The starting design was a 79-residue helical minibinder that lay with its first two helices against a helical face of a DUF86 domain-containing protein from Microbacteriaceae. All structures and binding outcomes described here were computed, not measured.

Target sequence: MRRTDRECLQDALDHLTVLQAHLAESDRDDQMVMDAAALRLSAAIDSVALVSEETRKGAIDGSSWRLIKSMRNRIVHAYGFMDPAVLRATFDDDIGGFERDVRRLLETLRIG

Starting design: SDEELEKYLKILERFIDEMEKKIETGKLKNPKGVKGFVEKKIEILKEMLKDASEEDKEAIKEVIEALKELKEAIEKYMQ

Predicted structure:
Amino acid sequence: MRRTDRECLQDALDHLTVLQAHLAESDRDDQMVMDAAALRLSAAIDSVALVSEETRKGAIDGSSWRLIKSMRNRIVHAYGFMDPAVLRATFDDDIGGFERDVRRLLETLRIG
Amino acid sequence: SDEELEKYLKILERFIDEMEKKIETGKLKNPKGVKGFVEKKIEILKEMLKDASEEDKEAIKEVIEALKELKEAIEKYMQ
Repeated sequence: MRRTDRECLQDALDHLTVLQAHLAESDRDDQMVMDAAALRLSAAIDSVALVSEETRKGAIDGSSWRLIKSMRNRIVHAYGFMDPAVLRATFDDDIGGFERDVRRLLETLRIG
Repeated sequence: SDEELEKYLKILERFIDEMEKKIETGKLKNPKGVKGFVEKKIEILKEMLKDASEEDKEAIKEVIEALKELKEAIEKYMQ
């Protein structure tokens, strides 16, 4: 049975929360921590990718979504070649906004 | 749903329990980072509280209080 848009968005929020907790408690130079966080980020993005395009566009514009998917593809297909500084910048600068958009969209669906 | 909110809040509760155990055993390596995370989650939960049902408000408030207690414990740990 296919998960609903609401369930997929909650899964994404859960993944983002866990990765943020790992990054907060741990040494950011710890490779195991960074690997786990990257895996959680790709899982979060994959969860949002399962959401219908019409629903997703309610909070995440197309250009932002293309950048987010590009990061996911690099993690899944080319992780060993990623500059760690790029990944750290993503965690420091972009995750908060992505989480906020996911949370906003989820709240809209819960009210409807 | 209530089930989805409960799952999310349990992630935070598990994190709180883990950090309290690390404080108790002297193994919390990054208290400043954990304090920052806790502060951010308190603010997010307060925003969620504004639009929550009455049932959900009680559950959210309980987690906010637990996070505030953890924050205080972290501050003492850092002294």

Binder helix 1 ran along the target from Q10 to E25, packing through Y8, I11, F15 and M19 and forming salt bridges through K7 and K22. Helix 2 covered target Q20, A21 and A24 with F37 and extended toward target E99, R103 and E107. Substitutions below always refer to the binder, and each trial was compared with the working design, the best so far.

Trial 1 combined M19K, T25E and I44V. M19 had packed on target E25 and I44 on target R103, while T25 had no steady contact. The variant ranked lower. It could not be placed reliably on the target, perhaps because nonpolar packing was reduced on both helices.

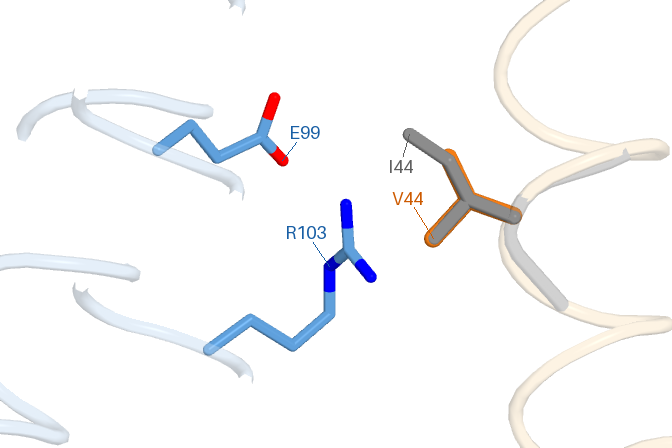
I44V overlaid on the earlier pose near target E99 and R103, with the old side chain gray, the new one orange and target residues blue. Dashes in these pictures mark polar contacts in a single prediction; the discussion ignores those that don't recur across predictions.

In trial 2, I11H altered a residue resting on target D14 and V18, and V34F one resting on target E25. The result was a predicted loss, with no well-defined pose. Histidine may have been too polar beside target V18, or phenylalanine too bulky at 34.

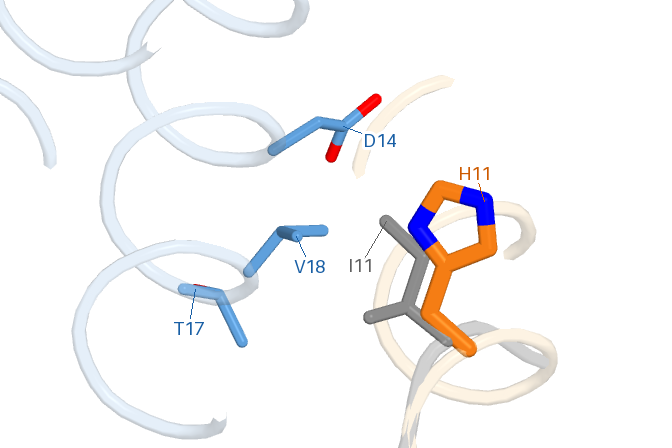
I11H overlaid on the earlier pose, with target D14, T17 and V18.

Trial 3 introduced E4R, Y8E and F37L. E4 had touched target Q10 near the like-charged E7, Y8 had covered target L13 and T17, and F37 target Q20, A21 and A24. The set was predicted to impair binding. Its placement was uncertain, plausibly because aromatic packing surfaces had been removed.

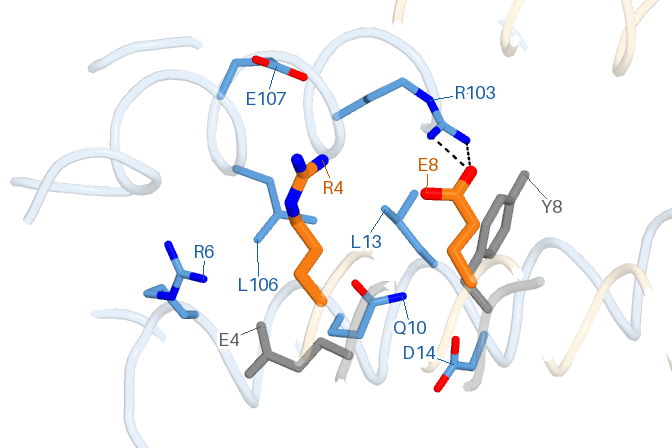
E4R and Y8E with nearby target residues, including Q10, L13 and D14.

Trial 4 changed the same aromatics through Y8I and F37T, and added N30L in the loop, where N30 had hydrogen-bonded to the backbone of target A24. This variant also ranked lower. No dependable pose emerged; the smaller side chains probably covered less surface, and leucine could not supply the hydrogen bond.

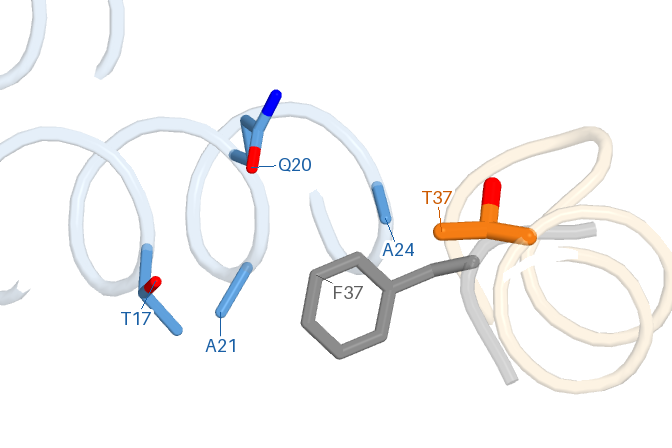
F37T overlaid on the earlier pose, with target T17, Q20, A21 and A24.

Trial 5 paired E4G, at the contact with target Q10, with K22E, at a salt bridge to target E25. A predicted loss followed, and the pose was unresolved. Reversing the charge would be expected to repel target E25, and glycine may have loosened helix 1.

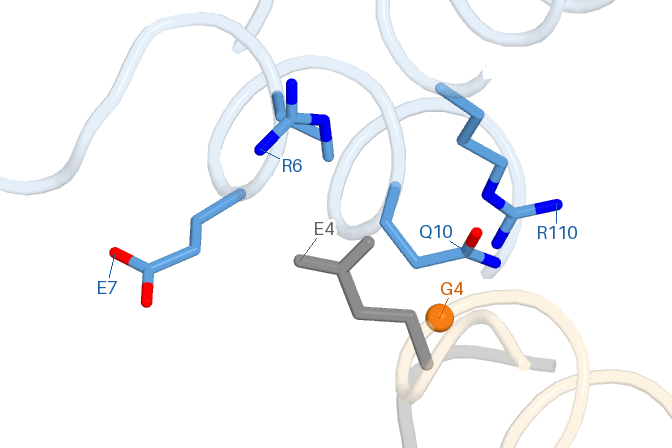
E4G overlaid on the earlier pose, with target R6, E7, Q10 and R110.

Trial 6 made L5V, I11T and N30M. L5 had no stable partner, I11 had lain on target D14 and V18, and N30 had bonded to the target backbone. The combination was predicted to impair binding. It gave no reliable arrangement, possibly reflecting poorer packing at 11 or the missing loop hydrogen bond.

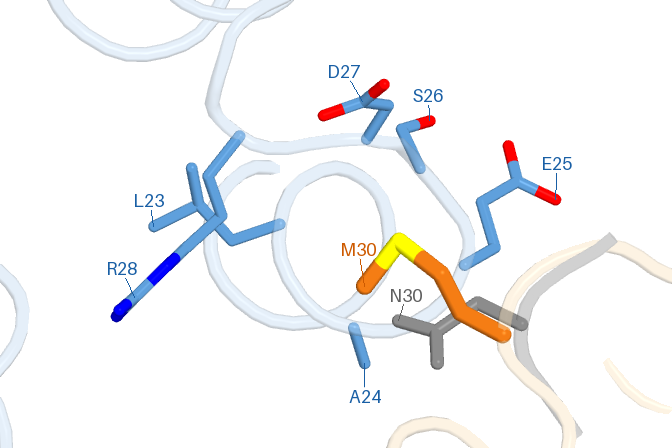
N30M overlaid on the earlier pose, beside target residues L23 through R28.

In trial 7, E4A shortened the side chain on target Q10, and L5F enlarged its neighbor, which had no regular contact. The pair ranked lower and lacked a clear pose. Removing the acid near target E7 was evidently not enough in this combination.

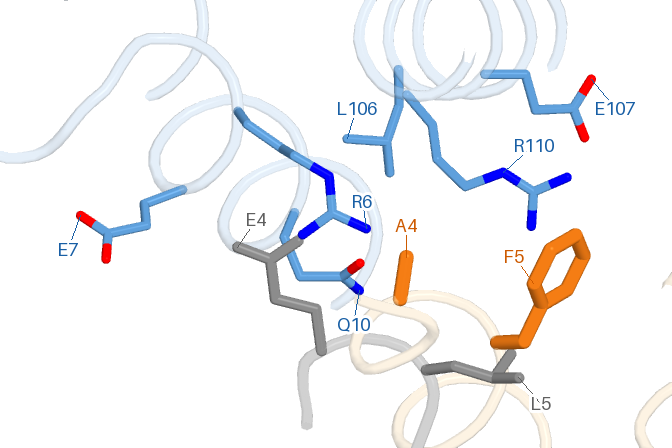
E4A and L5F with nearby target residues, including E7, Q10 and R110.

Trial 8 brought together E4Y, F15Y and V34F, at positions that had packed on target Q10, A21 and E25, respectively. The outcome was a predicted loss, again without a trustworthy pose. V34F had now appeared in two losing variants, suggesting crowding, although the added hydroxyl at 15 could also have suited target A21 poorly.

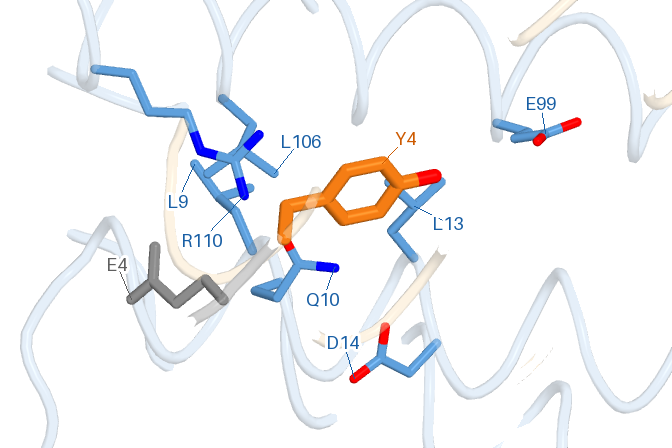
E4Y overlaid on the earlier pose, near target Q10, L13 and D14.

Trial 9 combined M19F, at the contact with target E25, and K41L, which removed a hydrogen bond to target Q20 and a salt bridge to target E99. It ranked lower, so the starting sequence remained the working design. Its position on the target was uncertain, perhaps because nothing replaced those polar links.

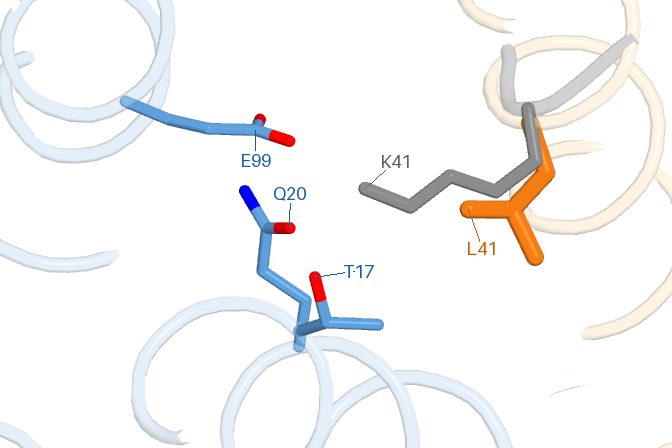
K41L overlaid on the earlier pose, with target T17, Q20 and E99.

Trial 10 comprised I11R, M19H and M48N. I11 had packed on target D14 and V18, M19 on target E25, and M48 had only grazed target E107. These changes were predicted to impair binding and left the pose undefined. Arginine could in principle pair with target D14, but the loss of hydrophobic surface may have mattered more.

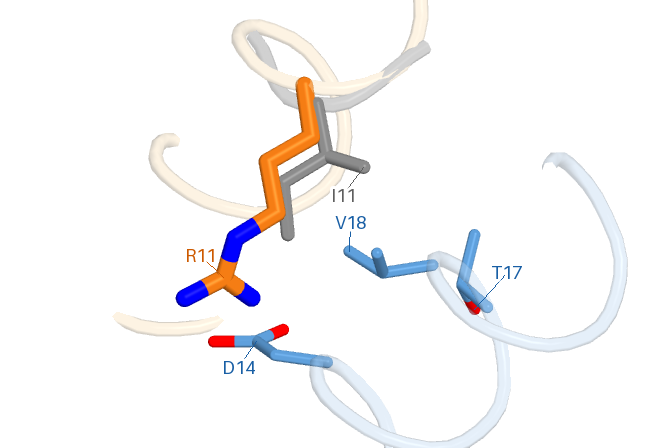
I11R overlaid on the earlier pose, with target D14, T17 and V18.

Trial 11 introduced E4Y, K40R and K41Q. E4 had touched target Q10, K40 had no steady partner, and K41 had engaged target Q20 and E99. The result was a large predicted gain, and this variant became the working design. In a shifted pose, Y4 packed on target Q10, L13 and D14 and hydrogen-bonded to target R103. R40 took over the salt bridge to target E99 and packed on target R100, despite the like charges of R100 and R103, while Q41 made no lasting contact. Binder K7 lost target D11, Y8 lost target L13, and I11 lost target D14. The broad tyrosine contact and relocated salt bridge probably outweighed these losses, although E4Y had not been sufficient in trial 8.

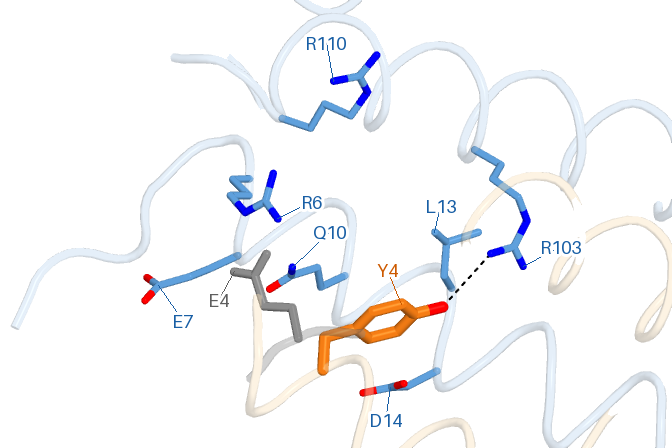
E4Y with nearby target residues, including Q10, L13, D14 and R103.

Trial 12 applied Y4W to the tyrosine on target Q10, L13, D14 and R103, and N30Q to the loop residue bonded to target A24. The variant ranked far lower and had no convincing pose. Both substitutions were conservative but larger, suggesting that at least one site needed a precise fit.

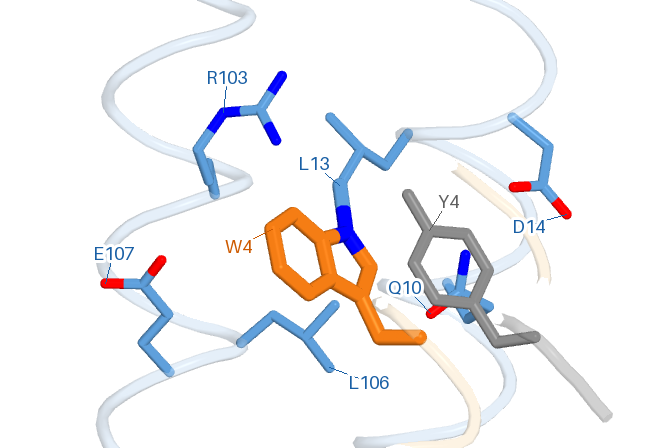
Y4W with nearby target residues, including Q10, L13, D14 and R103.

Trial 13 paired M19F, on target E25, with K61E in helix 3, which had no steady target contact. The pair was predicted to improve binding and was carried forward. F19 still packed on target E25, and E61 remained unengaged. Binder I11 regained target D14, and F15 reached target V18 and H22, so helix 1 may have settled more closely. M19F was thus compatible with a gain, unlike in the setting of trial 9.

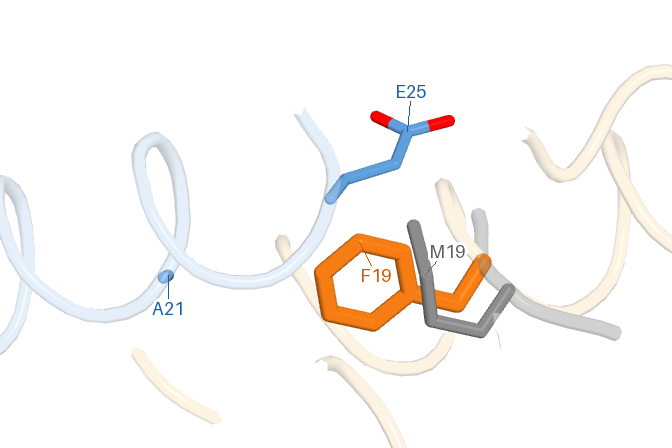
M19F with target A21 and E25.

Trial 14 made I11F, E18D and the reversion F19M. I11 had packed on target D14 and V18 and F19 on target E25, while E18 by then had no steady contact. The variant ranked higher and became the working design. F11 spread across target T17, V18 and A21, M19 packed on target E25, and D18 found no partner. Binder F15 lost target V18 and H22, and K22 lost its packing on target E25. The ring's coverage of this largely nonpolar patch was a plausible cause of the gain, consistent with the losses involving histidine, threonine and arginine there, but it was not tested alone.

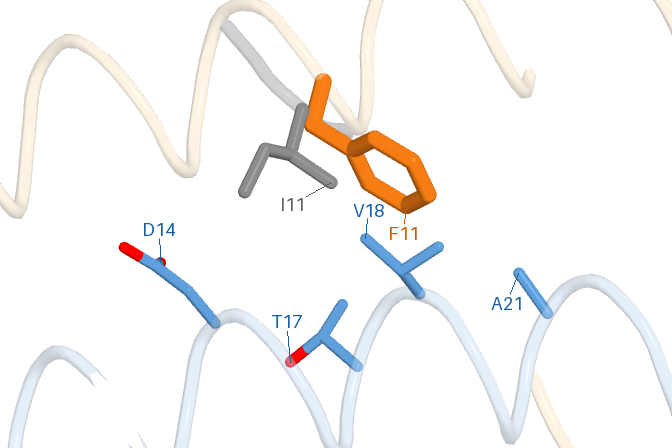
I11F with target D14, T17, V18 and A21.

Trial 15 combined Y4S, M19Q and V34H. Y4 had covered target Q10, L13 and D14, and the other two had packed on target E25. A large predicted loss resulted, with no credible pose. The polar replacements probably weakened packing at both ends of the interface.

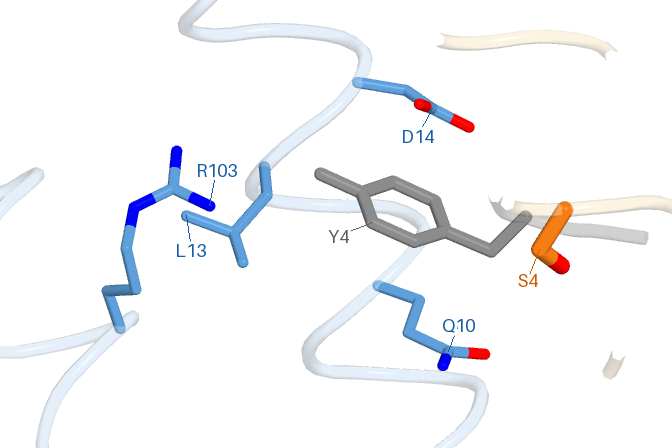
Y4S overlaid on the earlier pose, with target Q10, L13, D14 and R103.

Trial 16 introduced Y4H, K7Q and R40M. Y4 had rested on target Q10, L13 and D14, K7 had formed a salt bridge with target D14, and R40 had paired with target E99 and packed on target R100. The variant ranked far lower. H4 kept target Q10 and hydrogen-bonded to D14 but no longer covered L13. Q7 only brushed target D14, and M40 only brushed target Q20. The new hydrogen bond apparently could not offset the lost salt bridges and packing.

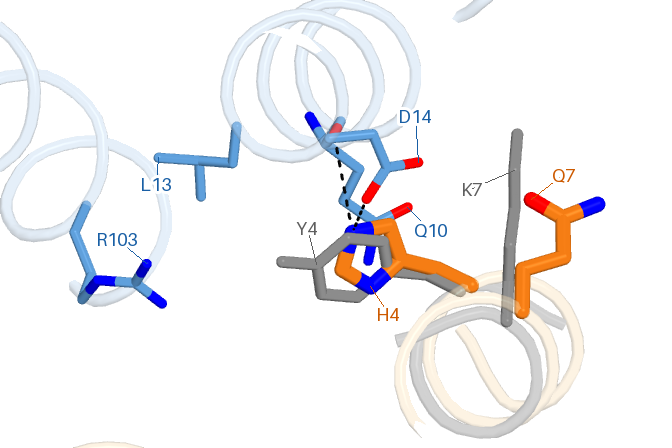
Y4H and K7Q with target Q10, L13, D14 and R103.

The best design was that of trial 14, carrying E4Y, I11F, E18D, K40R, K41Q and K61E. It ranked far higher than the start and had a confidently predicted interface.

Final design: SDEYLEKYLKFLERFIDDMEKKIETGKLKNPKGVKGFVERQIEILKEMLKDASEEDKEAIEEVIEALKELKEAIEKYMQ

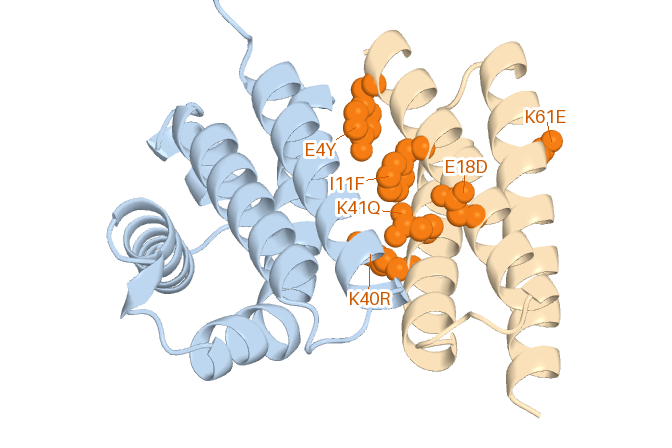
The final complex, with the target pale blue, the binder pale orange and side chains that differ from the start as orange spheres.

The predictions favored a row of aromatic side chains along binder helix 1: tyrosine at 4 over target Q10, L13 and D14, tyrosine at 8 on target T17, and phenylalanines at 11 and 15 over the patch of target T17, V18 and A21. Binder F37 covered target Q20, A21 and A24, and I44 packed on target R103. Around target E25, the favored residues were methionine or phenylalanine at 19 and a compact valine at 34, with asparagine at 30 bonding to the nearby target backbone. Complementary charges completed the interface, with binder K7, K22, R40 and D51 paired to target D14, E25, E99 and R110, respectively.

The predictions disfavored small residues, histidine or tryptophan in place of Y4, polar residues at 11 or 19, nonaromatic residues at 8 and 37, bulk at 34, replacement of N30, and removal of salt bridges without a substitute. Because every trial changed several residues together, these preferences remained inferences from combinations.